User: The target is the (S)-ureidoglycine aminohydrolase cupin domain-containing protein from Micrococcales.

Target sequence: MSYRLWAREDLRTGIWEVTPGEFKSTRPGYDEICQILSGSGTITEPDGSSFEIGPGTLFVTPAGWEGHWTIRETVRKMWVVKNVPADAEQ

Starting binder: MAKKKSSSKEILKASKKQIKKLKKIISKLNKATGGKENGDVASIPILDEDGNIQYLNIPIFPPFSPEALKLWQELLIPILLIYQEQKKQ

Modelled complex:
């Protein structure tokens, strides 16, 4: 479950929590910085590479990112999302 | 760096001024959480303009007060903005 705490313009932040399970997530048009507060799991990317998440893990999922999440212990995450400008690099 | 795939694992790069600002927010966050969490931090590497690695020592226990939560948000926002600026290159 995701809970928005604050939003201004195209910048949003909040808390996210999910119990054990698997799911796929994407980032259409926005970057997200994720700070894992508790829990454990594995993120697997389409090229087959993977990394562990746990308390203290900090990472960015850029626009267009895709990841398969395998959650072993309920994950709680603080997040910040900001849109990627469509015309930034023409 | 043409054709580089999206990666959440790139080291952040920031000026010494930006790093100093982030460290001030971390100091405020430590005070807002009671100043007791010295051993439970995430040490996040960030590369300064001289090529030296600086570390952001971010408390890993979740903040429970509105003040601490706000400081967490204030920390993550500039980090994301630094990331977005870096990706424009």
């Amino acid at each position: 479950m995701s809970y928005r705490l604050w939003a201004r313009e195209d910048l949003r932040t909040g808390i996210w929590e999910v119990t054990p399970g698997e799911f796929k997530s994407t980032r259409p048009g926005y970057d997200e910085i994720c700070q894992i507060l508790s829990g454990s799991g594995t993120i697997t990317e389409p090229d087959g590479s993977s990394f562990e998440i746990g308390p203290g893990t900090l990472f960015v999922t850029p626009a267009g990112w895709e990841g398969h999440w395998t959650i072993r212990e309920t994950v709680r995450k603080m997040w910040v999302v900001k849109n990627v400008p469509a015309d930034a690099e023409q | 760096m043409a054709k580089k795939k999206s990666s959440s694992k790139e080291i952040l790069k920031a000026s010494k001024k930006q790093i100093k600002k982030l460290k001030k927010i971390i100091s405020k966050l430590n005070k807002a959480t009671g100043g007791k969490e010295n051993g439970d931090v995430a040490s996040i590497p960030i590369l300064d303009e001289d090529g030296n690695i600086q570390y952001l020592n971010i408390p890993i226990f979740p903040p429970f007060s509105p003040e601490a939560l706000k400081l967490w948000q204030e920390l993550l926002i500039p980090i994301l903005l630094i990331y977005q600026e870096q990706k424009k290159q």

All structures and outcomes here come from predictions of the interface, not from measurements of binding.

What does S8Y do in the binder's N-terminal loop?

Reply: It ranks about level with the starting design, which remains the parent for further edits. Serine and tyrosine both rest against target V60. The pose shifts, and binder Q84 loses its hydrogen bond to the backbone of target N83.

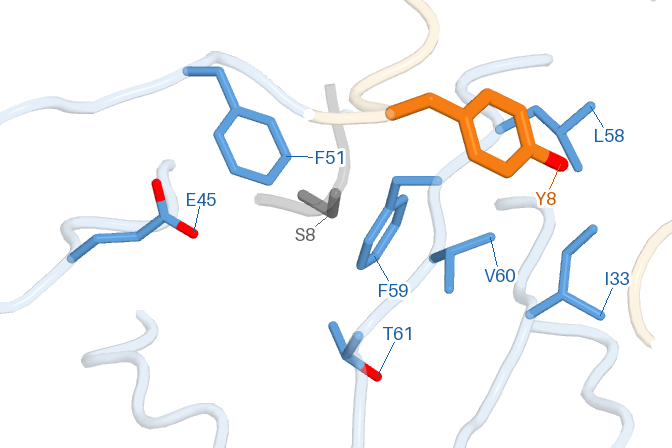
S8Y, with the old side chain in gray, the new one in orange, and target residues including L58, F59 and V60 in blue. Here and below, any dashes link polar atoms that lie close in one sampled model; the text counts only contacts that most of the models share.

User: What about Q73R+L80A, in the second helix?

Reply: This design is predicted to bind worse, so the parent stays. Binder Q73 originally touches target T13, while L80 nestles among target D31, I33, V80, V81 and K82. The variant cannot be placed reliably. Shrinking such a well-surrounded leucine is a plausible cause, though the arginine may contribute.

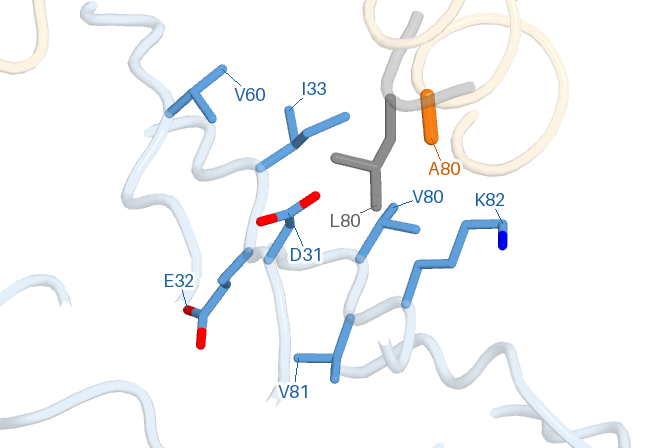
L80A among target D31, I33, V80, V81 and K82.

User: And Y83M, farther along that helix?

Reply: It ranks lower and is dropped. The tyrosine lies against target D31, V60 and P62, whereas the methionine design has no dependable pose. A flexible chain may be a poor substitute for a broad, polar-tipped ring on this mixed surface.

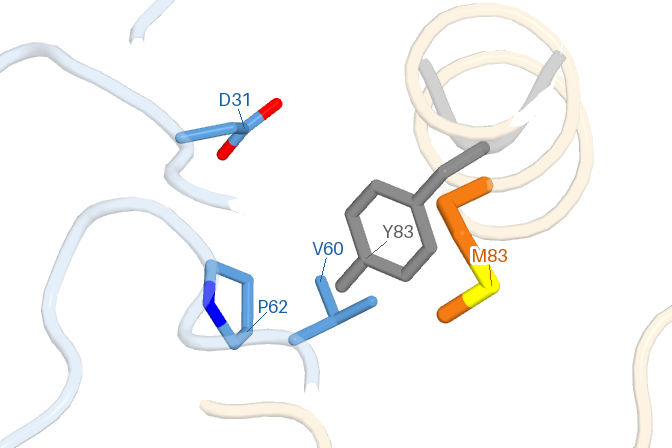
Y83M beside target D31, V60 and P62.

User: How does L69Q+L81F fare in the same helix?

Reply: Predicted binding is essentially unchanged, and neither edit is kept. Binder L69 contacts target L5 and M78, and glutamine retains only M78. Phenylalanine meets target K82 as leucine does, while binder Y83 loses touch with target D31.

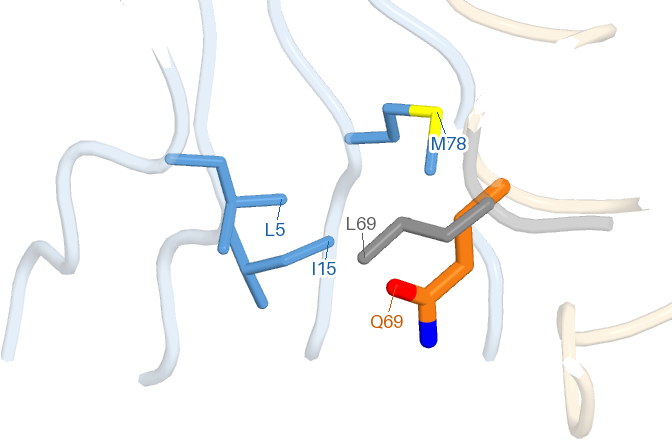
L69Q near target L5, I15 and M78.

User: What happens with I79P+Y83E?

Reply: The pair is predicted to destabilize the complex and is set aside. In the parent, I79 touches target I33, and Y83 covers target D31, V60 and P62. No trustworthy pose emerges for the variant. Proline could distort the helix, and glutamate could repel target D31, but their effects are not separated.

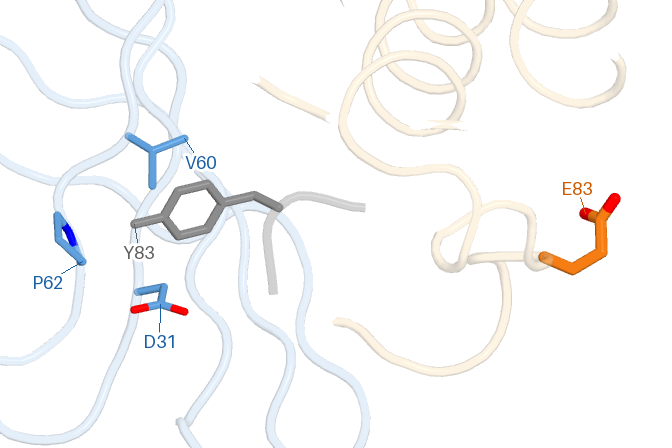
Y83E laid onto the parent's pose, with target D31, V60 and P62.

User: What does K5L do in the N-terminal loop?

Reply: It is predicted to bind far better and becomes the parent. The lysine only grazes target D47. In a shifted pose, leucine settles against target I33, L58 and V60, and its backbone hydrogen-bonds to that of L58. Binder M1 also gains contacts with target E45 and D47, and the backbone of binder A2 bonds to E45. A nonpolar side chain on this hydrophobic patch seems to anchor the loop along a target strand.

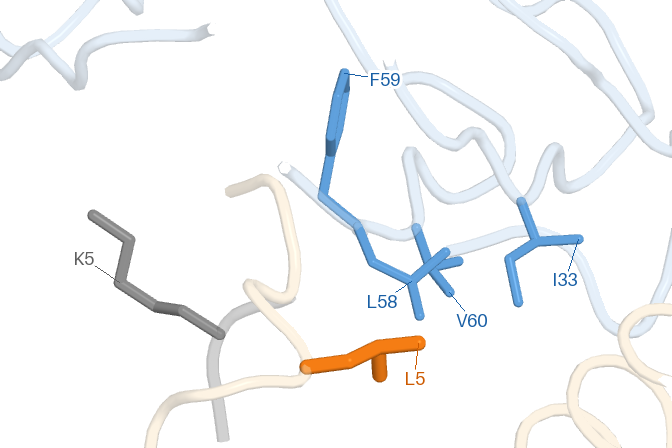
K5L, with the old binder laid onto the new pose, beside target I33, L58 and V60.

User: And I58P, in the binder's second strand?

Reply: This ranks far lower, so isoleucine stays. It brushes target Q35 and L58, while proline brushes only Q35, and binder F64 gains contact with target R76. These small changes hardly explain the drop. Proline lacks a backbone NH and may disrupt the binder's own strand pairing.

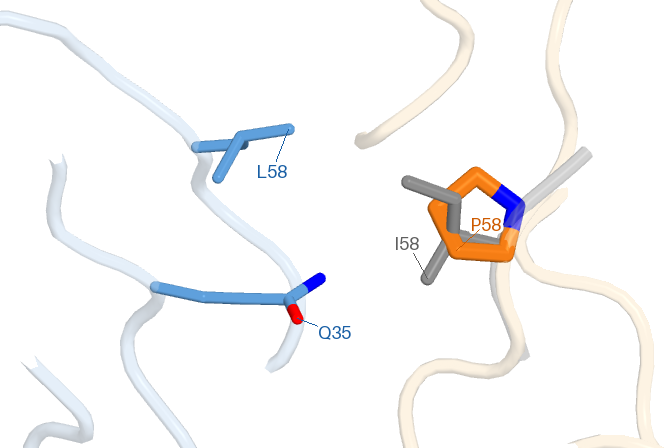
Binder edit I58P near target Q35 and L58.

User: What about I77A in the second helix?

Reply: The ranking hardly moves, and the parent is retained. Isoleucine contacts target L11 and V80. Alanine keeps only L11, while binder L80 picks up target D31. Bulk appears dispensable here.

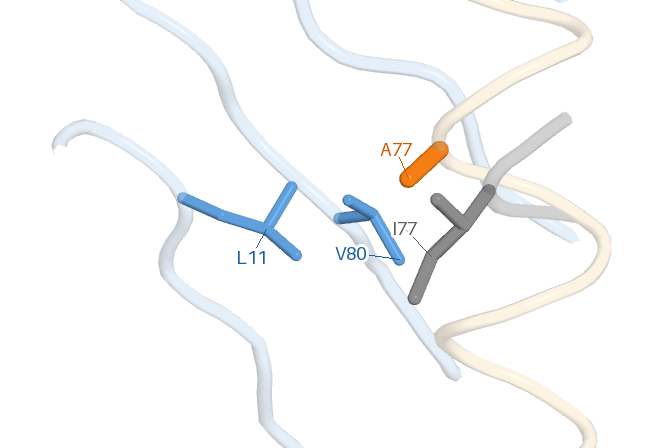
I77A next to target L11 and V80.

User: How does W72Q+Q84L, also in that helix, compare?

Reply: It is predicted to bind about as well as the parent and is not carried forward. Binder Q72 preserves tryptophan's hydrogen bond to target Q35 and contact with M78, but not its packing against Q35. Binder L84 rests on target D31 and K82, giving up glutamine's hydrogen bonds to D31 and the K82 backbone. Those bonds seem replaceable, at least in this pairing.

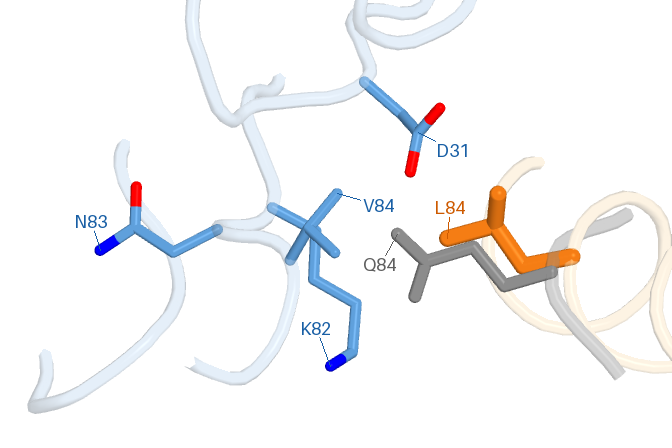
Q84L beside target D31, K82 and N83.

User: What does L5P do to the binder?

Reply: It is predicted to destabilize the complex, so leucine stays. The pose shifts, and position 5 leaves target I33, L58 and V60 for P62, G64 and W65. Its backbone bond to L58 disappears, as do the links from binder M1 and A2 to target E45 and from M1 to D47. Binder S7 instead engages target E45 and F51. Proline cannot donate a backbone hydrogen bond, which probably helps dislodge the loop.

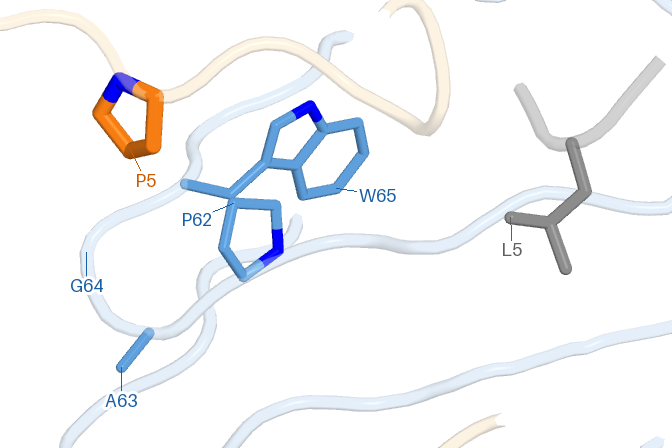
L5P, with the old binder laid onto the new pose, near target P62, G64 and W65.

User: And F61L+Q84V, pairing a loop edit with a helix edit?

Reply: That design ranks lower and is discarded. Binder F61 leans on target L37, which leucine scarcely reaches. Valine touches target D31 and K82 without glutamine's hydrogen bonds, and binder L69 loses target L5. Either the thinner loop contact or valine's poor fit to a helix could be responsible.

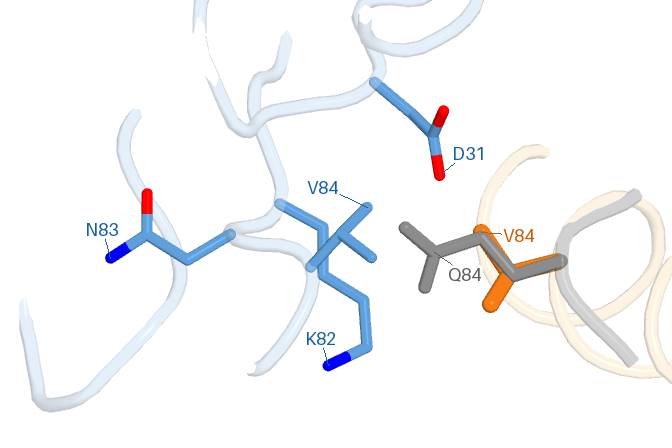
Q84V with target D31, K82 and N83.

User: What is the result of Y83R+Q84L?

Reply: Predicted binding is far worse, and the parent stands. There, Y83 contacts target D31 and V60, and Q84 bonds to target D31 and the K82 backbone. The variant's placement is too uncertain to assign contacts. Since Q84L is tolerated alongside W72Q, suspicion falls on replacing the tyrosine, although Y83R is not tested alone.

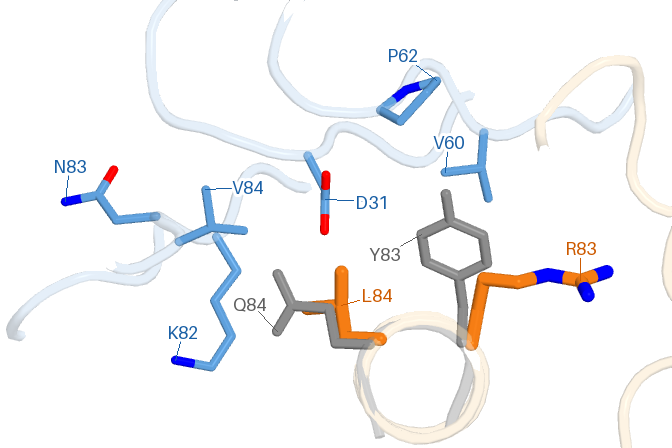
Y83R+Q84L laid onto the parent's pose, with target D31, V60, P62 and K82.

User: What about Q84P by itself?

Reply: It is predicted to destabilize the complex greatly and is rejected. Glutamine engages target D31 and K82, but no reliable arrangement is found with proline. Because leucine can forgo the same hydrogen bonds, damage to the helix backbone is the likelier explanation.

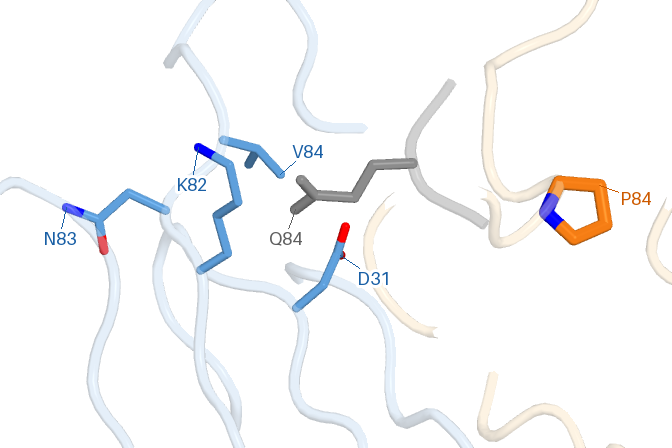
Q84P laid onto the parent's pose, near target D31, K82 and N83.

User: How does K3L fare in the N-terminal loop?

Reply: It ranks about the same, so lysine remains. Both residues form a backbone hydrogen bond with the backbone of target V60, which may explain why the side chain matters little. Elsewhere, binder L69 loses contact with target L5 and I15.

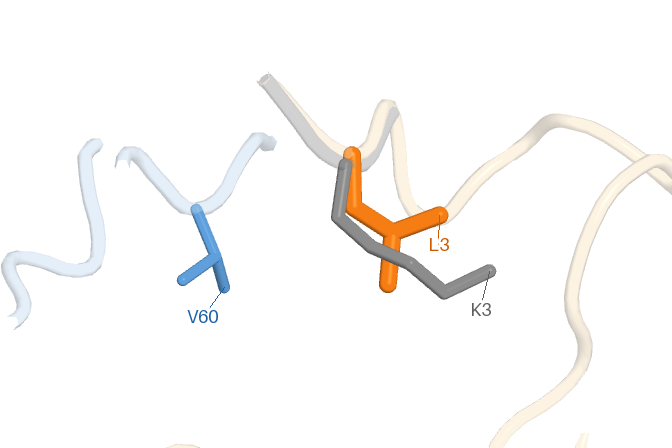
K3L beside target V60.

User: And L80F in the second helix?

Reply: The design is predicted to bind worse, and leucine is retained. Binder L80 contacts target I33, V80 and V81, and phenylalanine adds D31, E32 and K82. However, binder L76 and I79 both lose target I33, and binder L69 loses target L5. The larger ring may gain its contacts by prying its neighbors away.

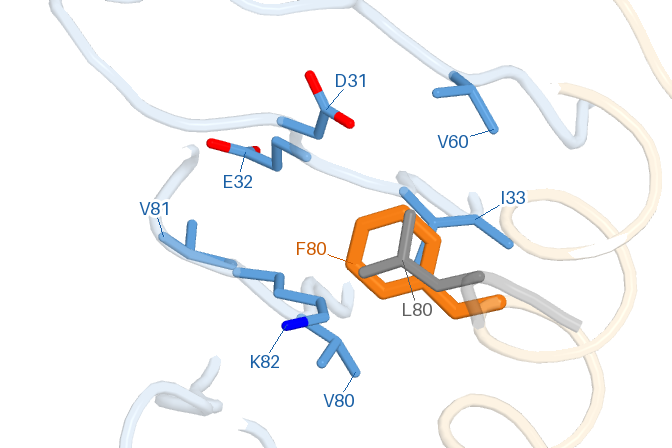
L80F among target D31, E32, I33, V80, V81 and K82.

User: What does P63Q+W72H do?

Reply: It ranks higher, and both edits pass into the new parent. Neither residue at loop position 63 touches the target consistently. Histidine preserves tryptophan's hydrogen bond to target Q35 and its packing against Q35 and M78, while binder L69 loses target L5. The contacts do not explain the gain, and neither edit can be credited alone.

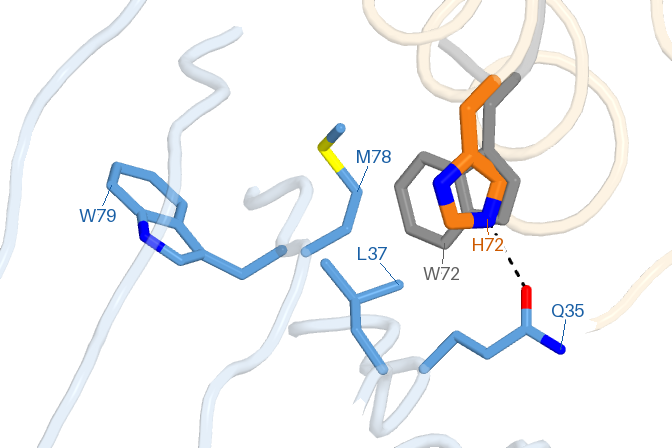
W72H near target Q35, L37 and M78.

User: What about K4I, back in the N-terminal loop?

Reply: This edit is predicted to stabilize the complex and is kept. Both side chains lie against target F51, but nonpolar isoleucine probably suits that ring better. Binder S6 gains contact with target T57 and hydrogen bonds to the target L58 backbone, suggesting a better-seated loop. A salt bridge between binder K87 and target D31 is lost.

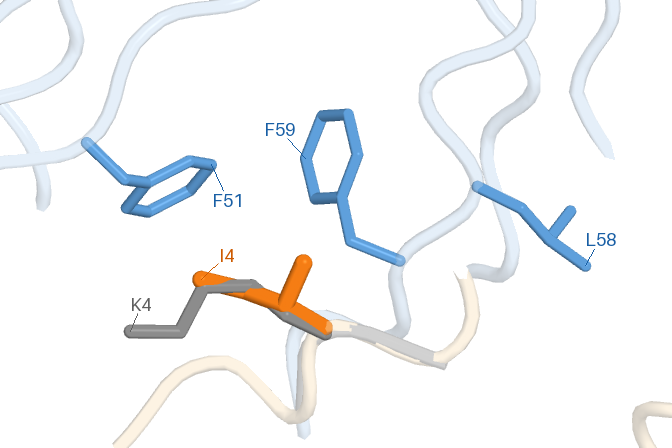
K4I beside target F51, L58 and F59.

User: And P62Q, in the binder loop after the second strand?

Reply: Predicted binding stays much the same, as does the parent. Proline's backbone hydrogen-bonds to target R76, whereas glutamine makes no persistent contact. Binder H72 gains contact with target L37, which may offset the loss.

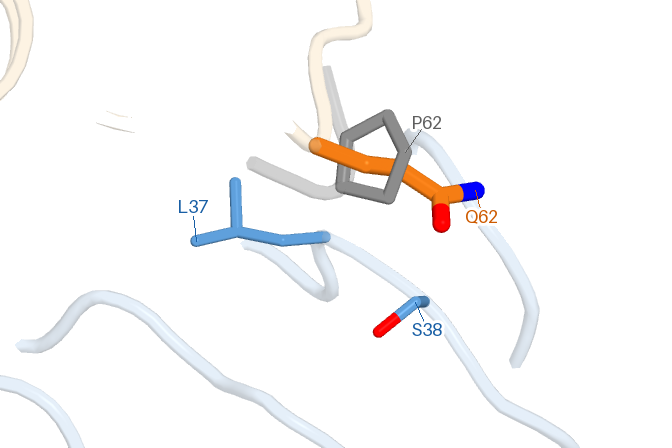
P62Q near target L37 and S38.

User: How does L69M in the second helix compare?

Reply: It is predicted to bind better and is adopted. Methionine contacts target I15 and M78, just as leucine does. Elsewhere, binder I60 gains target Q35, binder P62 gains target S38, and binder K87 recovers its salt bridge with target D31. The flexible side chain may let the binder settle more favorably, though its own contacts do not establish this.

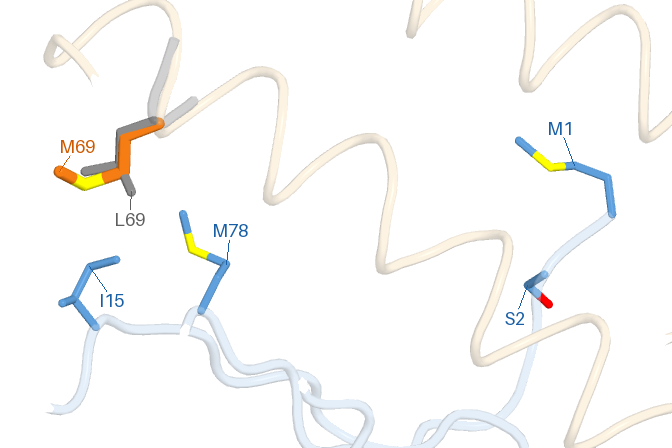
L69M beside target I15 and M78.

User: Which design ranks highest overall, and what does this target want from a binder?

Reply: The best carries K4I+K5L+P63Q+L69M+W72H. It ranks far higher than the start, and its interface is predicted with confidence.

Final binder: MAKILSSSKEILKASKKQIKKLKKIISKLNKATGGKENGDVASIPILDEDGNIQYLNIPIFPQFSPEAMKLHQELLIPILLIYQEQKKQ

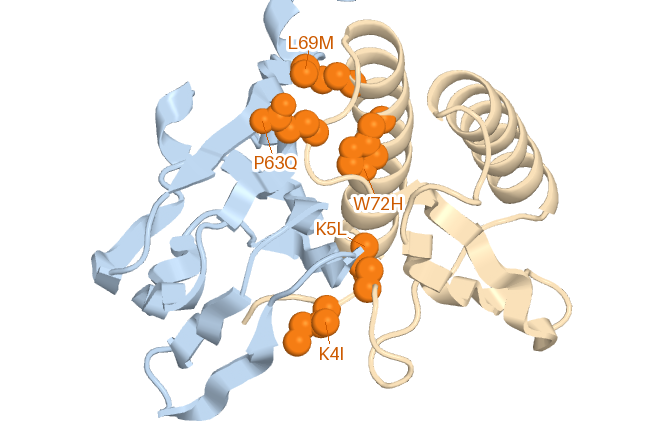
The whole final complex, with the target in pale blue, the binder in pale orange, and side chains that differ from the start as orange spheres.

The predictions favor a binder that holds the target's strands with both an N-terminal loop and a helix. In the loop, they favor aliphatic side chains over lysine at positions 4 and 5, against target F51 and L58, with backbone hydrogen bonds to target L58 and V60. Extra hydrophobic bulk at binder positions 3 and 8 brings no clear benefit.

Along the helix, they favor methionine at 69 against target I15 and M78, and leucine at 80 against target I33 and V80. Phenylalanine at 80 ranks lower, as does the pair containing alanine there. Tyrosine at 83, against target V60, is worth keeping, since every design replacing it ranks lower. Position 72 accepts several side chains, all able to hydrogen-bond to target Q35, with histidine in the best design. Glutamine at 84 bonds to target D31, though leucine appears tolerable.

Above all, the predictions disfavor new prolines in the anchoring loop, the second strand or the interface helix, even where the original side chain hardly meets the target.